# A helical minibinder against hydroxyethylthiazole kinase

The target is hydroxyethylthiazole kinase from Pseudovibrio, an enzyme of thiamine salvage.

Target sequence, possibly a single domain of the protein: MSYKAEDLWQVFENLRERGVRVHCLTNSVAQSITANIMLACNIVPSMTAAHDEIPAFVEGVDGLLVNLGTLDGKRRHGIRLGLENAAKKSIPVVLDPVKVDRTDIRMEFAKDILQDNISILKANMTESAGLSGAVREDTLLARTGNEDAVFGREATYTIGNGHAYMDKVTGIGCALGGVLAGFAAVEPDQELAVVAALAVYGVCGEIAAEQANGPGSFTPAFIDTLYGLKADQFNERLKLETMNNKGGVLA

The site lies in the C-terminal half of this sequence, where several strands, their neighbouring loops and a little helix present a mixture of hydrophobic and charged residues. The binder has 65 residues, and its mutations fall on two helices.

Starting binder: NILAILEQMEQIVRQQIRDVRDEIEANADADDESKEGSKELYIILFALYILLHDIRQAQKKVRQQ

Predicted complex (target, then binder):
Amino acid sequence: MSYKAEDLWQVFENLRERGVRVHCLTNSVAQSITANIMLACNIVPSMTAAHDEIPAFVEGVDGLLVNLGTLDGKRRHGIRLGLENAAKKSIPVVLDPVKVDRTDIRMEFAKDILQDNISILKANMTESAGLSGAVREDTLLARTGNEDAVFGREATYTIGNGHAYMDKVTGIGCALGGVLAGFAAVEPDQELAVVAALAVYGVCGEIAAEQANGPGSFTPAFIDTLYGLKADQFNERLKLETMNNKGGVLA
Amino acid sequence: NILAILEQMEQIVRQQIRDVRDEIEANADADDESKEGSKELYIILFALYILLHDIRQAQKKVRQQ
Repeated sequence: MSYKAEDLWQVFENLRERGVRVHCLTNSVAQSITANIMLACNIVPSMTAAHDEIPAFVEGVDGLLVNLGTLDGKRRHGIRLGLENAAKKSIPVVLDPVKVDRTDIRMEFAKDILQDNISILKANMTESAGLSGAVREDTLLARTGNEDAVFGREATYTIGNGHAYMDKVTGIGCALGGVLAGFAAVEPDQELAVVAALAVYGVCGEIAAEQANGPGSFTPAFIDTLYGLKADQFNERLKLETMNNKGGVLA
Repeated sequence: NILAILEQMEQIVRQQIRDVRDEIEANADADDESKEGSKELYIILFALYILLHDIRQAQKKVRQQ
């Protein structure tokens, strides 16, 4: 099945109209930018890492972001509490295994929690290569890079939108995890939700880069673009390709 | 040439995908051991989807030259 620009845009429009809450168990470097980017999409963040608060906060949200940056024993315990409570509520969970390829302890932790209730794995090529054997059938891979790919059950979707400045600002990639969780919270079709989020994010990255004078001015432009993106801007710029996964020659 | 090689690789991977999907379907009503084998087949299938995508991306780059 191939999605049209209108299908993707409808997810974002629904998100802007209704709003959702997402709890973020994320790294200390990315908390502020993640919160502001999420708010621009009408996704209300909560960020507490306190073990005695996590169950109550996850109870009150529609999605969970788990980001493995700045990982330590305290964060690992908090993440397990978050996953446990997200499972009770059956809310979508996004895993961002930041630089998981760089240490064995982060890789082994990521492989372990992938056996739990991870809905969406958001990872680049090197991160996902080390984790591919641990990805369950019901976990959707969003592989980020120069082009983003969503490996669905019946089709692979490629999103060609984005700009190099997105890699020049700390936290833009981490913040995408919060946006993915928000889209998945509002849209039950998980593949549609993820494709829509990546498309909106990439299109806004392109528009913001045209307004920015470099990485230093990119973030304000990106946040404002997410807040103000219009359907015609999205439709005009969208670069979406769909490839059937059934193994036959595409008709 | 390089494009012809990539197209040949694509057809091989597509055939492997069909074979793995057929085996998973054959296991759908099977015993627990066959269902456990399907977990391994899903891992293989996932790797094949990624490989197919990367072959297709390489084809696009060659055509743009």

All structures and binding outcomes here come from computed predictions, not from measurements. Each step mutates the best design so far, called the reference. At first this is the starting binder, which has no reliably predicted position on the target.

## The binder's two helices

The first step makes the mutation K60H in helix 2, and the predicted outcome is a decline in binding. A long, positive side chain gives way to a shorter, mostly neutral ring. Neither design is placed with confidence, so no particular contact can be blamed.

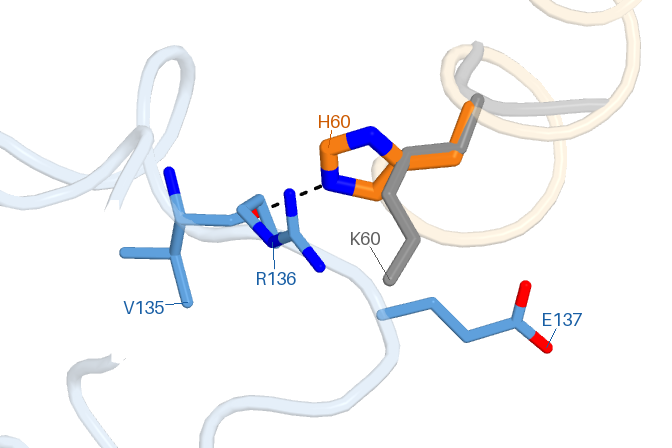
K60H with target Val135, Arg136 and Glu137, the old binder laid onto the new pose, with the old side chain gray, the new one orange and target residues blue. Throughout, dashed lines are the polar contacts of just the one model drawn; the text follows the consensus of the predictions, so the two can differ.

For I17M, in helix 1, the computed affinity declines. Methionine is still hydrophobic, though unbranched and more flexible than isoleucine. The pose remains uncertain and offers no explanation.

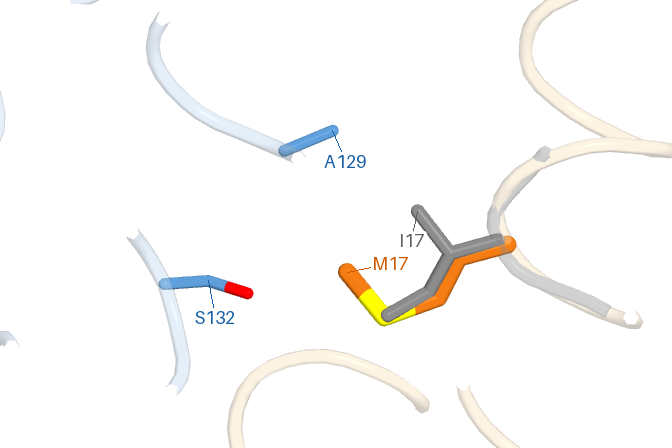
I17M with target Ala129 and Ser132, the old binder laid onto the new pose.

The R14W variant is expected to bind less tightly than the reference. It trades a charged hydrogen-bond donor on helix 1 for a bulky aromatic group, and the binder still finds no definite seat.

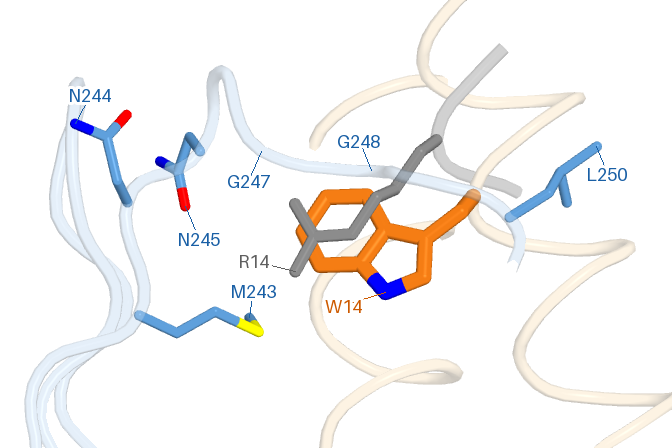
R14W with target Met243, Asn244, Asn245, Gly247, Gly248 and Leu250.

The mutation I50V is predicted to be neutral for binding. It trims one carbon from a branched hydrophobic residue on helix 2 without settling the pose, and the reference keeps Ile50.

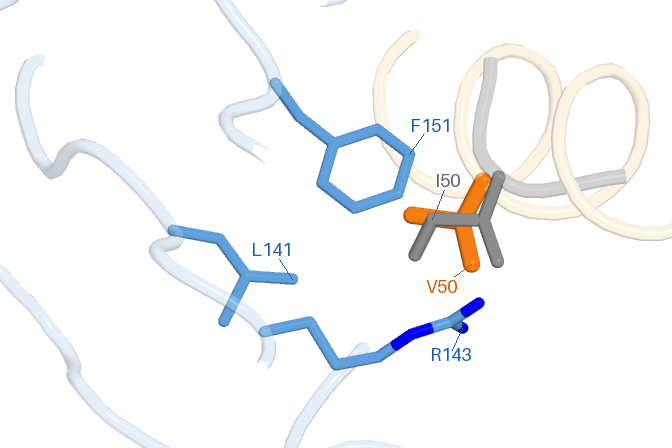
I50V with target Leu141, Arg143 and Phe151.

Against the reference, L52S is modelled to bind worse. Serine gives helix 2 less hydrophobic surface and is a poorer helix former than leucine. Either could matter, but there are no dependable contacts to judge by.

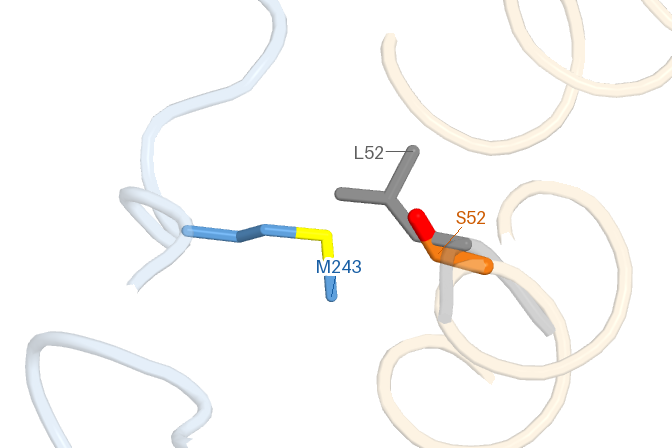
L52S with target Met243.

Back on helix 1, the mutation is R14Q, and predicted binding is essentially unchanged. Glutamine drops the charge while remaining polar. The placement is still unresolved, and the mutation is not kept.

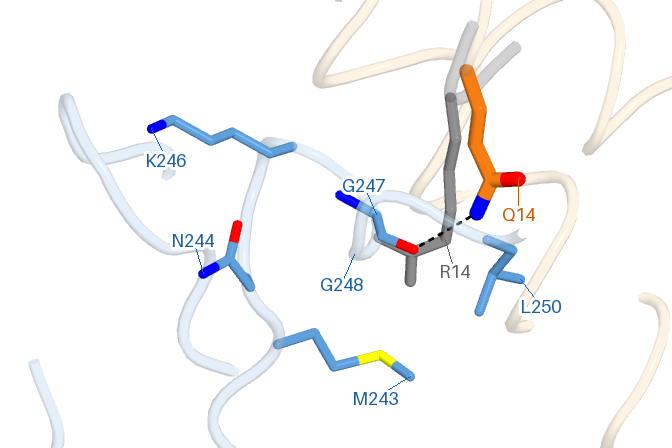
R14Q with target Met243, Asn244, Lys246, Gly247, Gly248 and Leu250.

For K60Y, the predicted affinity falls. Like histidine, tyrosine replaces this helix 2 lysine with a largely uncharged ring. Charge or flexibility may be useful here, although the poses are too uncertain to show it.

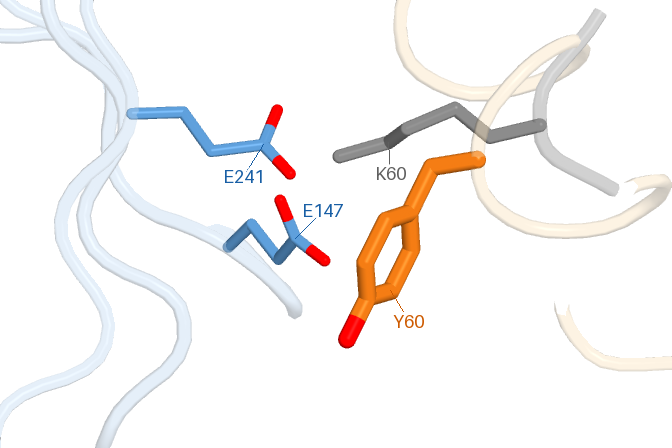
K60Y with target Glu147 and Glu241.

The R14K variant is expected to bind more weakly than the reference. Lysine keeps the positive charge yet loses ground, whereas neutral glutamine holds level, so charge alone cannot account for this position. With the pose still undefined, the starting binder remains the reference.

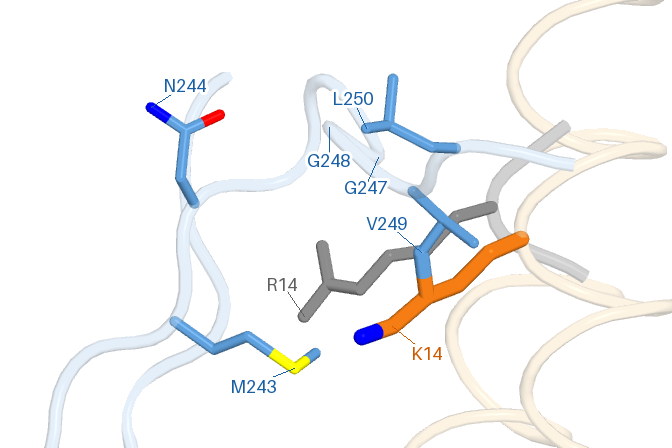
R14K with target Met243, Asn244, Gly247, Gly248, Val249 and Leu250.

## The middle of helix 2

The mutation Y49K is predicted to be strongly stabilizing for binding. With Tyr49 the binder has no trustworthy placement, but with Lys49 it takes up a defined one. The lysine hydrogen-bonds to the backbone of target Gly152 and Arg153 and rests against target Asn245.

The likely reason is that a slender chain tipped with an ammonium group can reach the loop's carbonyl oxygens and donate to them together, which a rigid phenol does poorly. This variant becomes the reference.

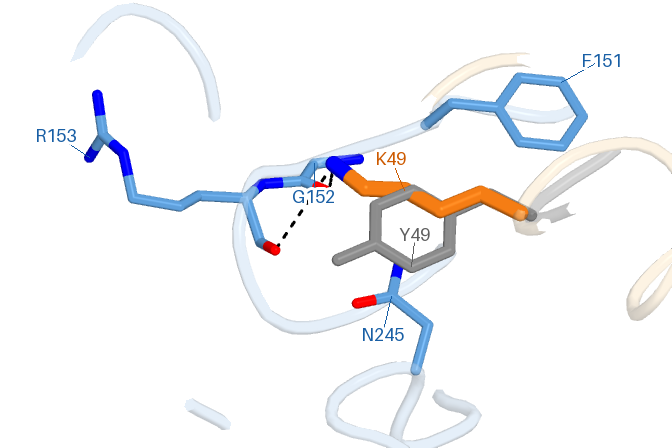
Y49K with target Phe151, Gly152, Arg153 and Asn245.

Against this new reference, K49A is computed to bind far worse. Alanine cannot make the hydrogen bonds to target Gly152 and Arg153, and it only grazes target Phe151, Thr156 and Asn245. The damage reaches helix 1: binder Arg14 loses its main-chain hydrogen bond with target Gly248, and binder Arg18 and Arg21 lose theirs to the backbone of target Lys246.

Simply removing the tyrosine's bulk therefore seems insufficient. Lys49 itself appears to hold both helices in register on the target, and it stays.

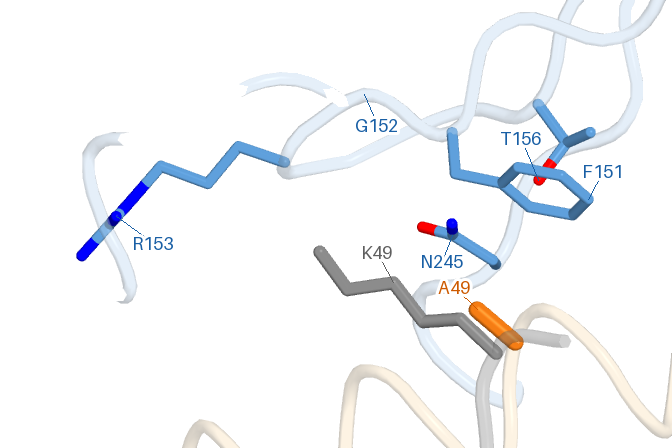
K49A with target Phe151, Gly152, Arg153, Thr156 and Asn245.

## Helix 2 along the target's strands

The next mutation is R56K, and the predicted outcome is no real change. Either side chain lies against target Met243, which suggests that the aliphatic stem they share is enough for this contact. Binder Arg14 loses its packing against target Leu250 at no evident cost. The reference retains Arg56.

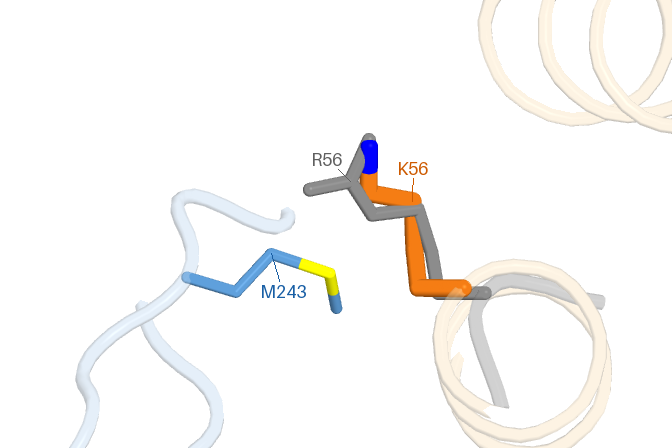
R56K with target Met243.

For F46L, the modelled affinity improves. Binder Phe46 sits against target Ser132, Val135 and Leu141. Leucine keeps the Val135 and Leu141 contacts and exchanges the polar Ser132 for target Phe151. Elsewhere, binder His53 gains contact with target Thr158, while binder Tyr42 gives up a hydrogen bond to target Glu137.

The smaller, branched side chain probably fits this hydrophobic patch better and lets the helix settle along the strands. Leu46 is carried forward with Lys49 in the new reference.

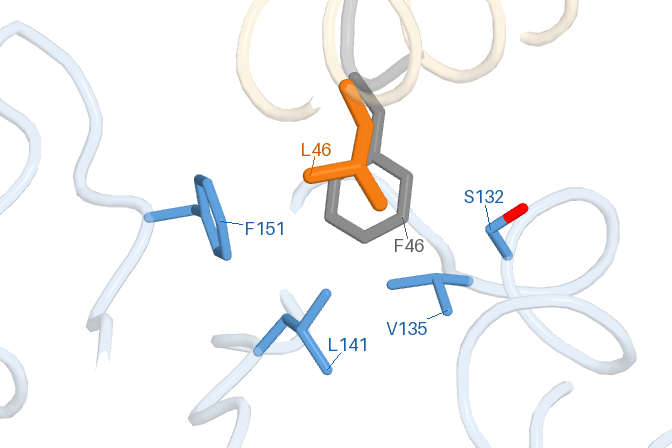
F46L with target Ser132, Val135, Leu141 and Phe151.

The Q57T variant is expected to bind about as well as the reference. Binder Gln57 only brushes target Glu147 and Thr158, and the shorter threonine makes no persistent contact. There seems to be little to lose at this peripheral position, and the reference is unchanged.

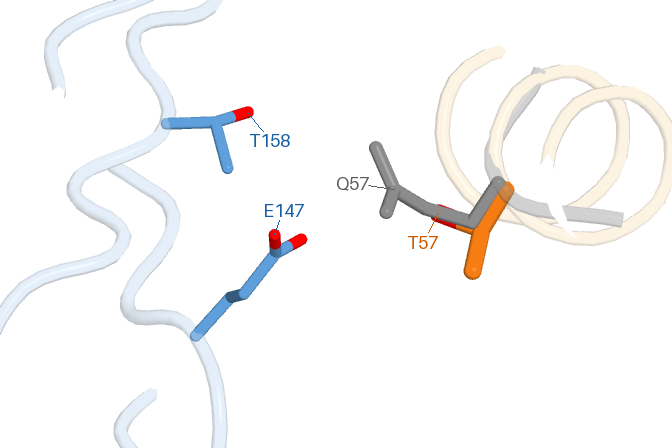
Q57T with target Glu147 and Thr158.

Made on the present reference, I50V is again predicted to be neutral for binding. Binder Ile50 touches target Leu141 and Phe151, while valine reaches only Phe151. The loss may be cheap because binder Leu46 also covers Leu141. Ile50 stays.

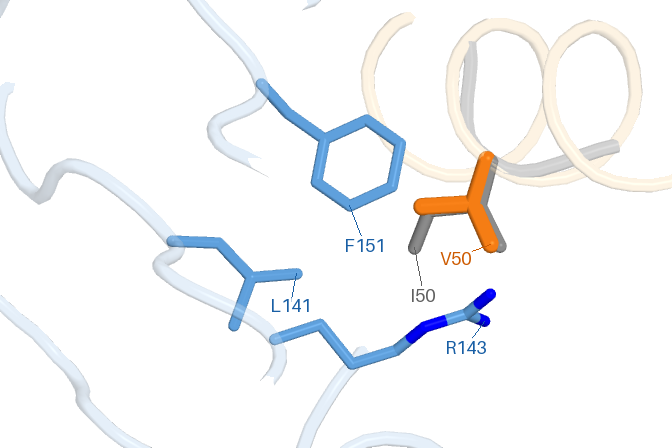
I50V with target Leu141, Arg143 and Phe151.

## Helix 1 and the target's C-terminal loop

Compared with the reference, R21K is predicted to bind worse. Binder Arg21 hydrogen-bonds to the backbone of target Arg153, Asn245 and Lys246. It also bonds to the Asn245 side chain and leans against Lys246. Lysine retains only the bond to Arg153.

Arginine's broad guanidinium group presumably bridges the two target loops in a way that lysine's compact tip cannot. Binder Tyr42 regains its hydrogen bond to target Glu137, but this does not make up the loss, and Arg21 is kept.

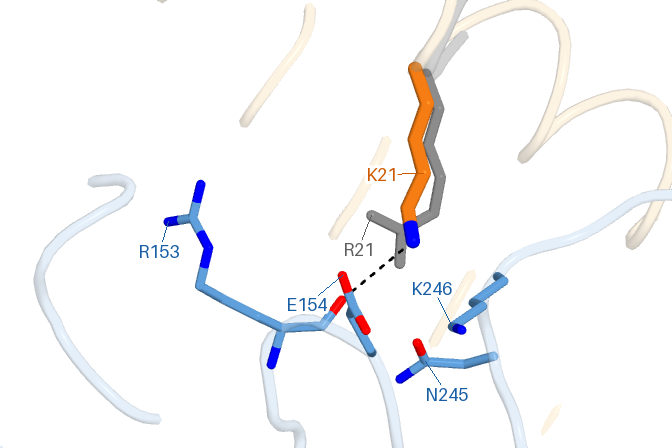
R21K with target Arg153, Glu154, Asn245 and Lys246.

## The whole interface

The best design overall carries Y49K and F46L. It is predicted to bind far better than the starting binder, and its interface is modelled with confidence.

Final binder: NILAILEQMEQIVRQQIRDVRDEIEANADADDESKEGSKELYIILLALKILLHDIRQAQKKVRQQ

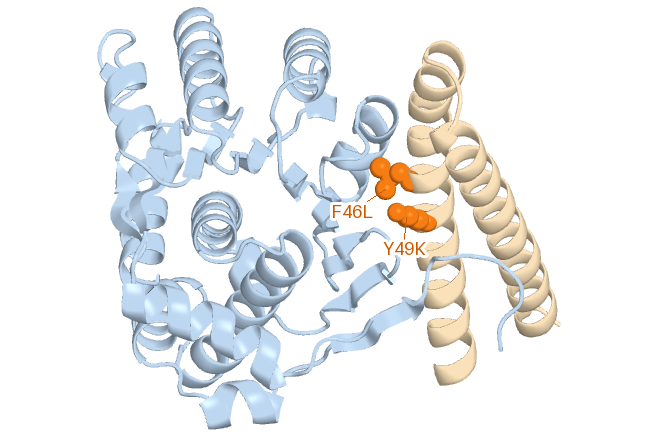
The whole final complex, with the target pale blue, the binder pale orange and the side chains that differ from the start as orange spheres.

Above all, the predictions favor long hydrogen-bond donors that reach the target's loop backbone. Binder position 49 calls for lysine, directed at target Gly152 and Arg153, and position 21 for arginine, linking that loop to target Asn245 and Lys246. Binder Arg14, Ile17 and Arg18 extend the contact along the target's C-terminal loop.

On the hydrophobic patch of target Val135, Leu141 and Phe151, the predictions favor modest aliphatic side chains: leucine at binder position 46, and isoleucine or valine at 50. Further along, binder His53 lies across the strands, and binder Leu52 and Arg56 cover target Met243. Salt bridges join binder Asp54 to target Arg143, and binder Lys60 to target Glu147 and Glu241, though no step tests them in the settled pose. Lysine at binder position 56 and threonine at 57 are tolerated without gain.

The binder residues predicted to be worth avoiding are tyrosine or alanine at 49, lysine at 21 and phenylalanine at 46. The case against histidine or tyrosine at 60, methionine at 17, serine at 52, and tryptophan or lysine at 14 is more tentative, because it comes from binders whose placement is uncertain.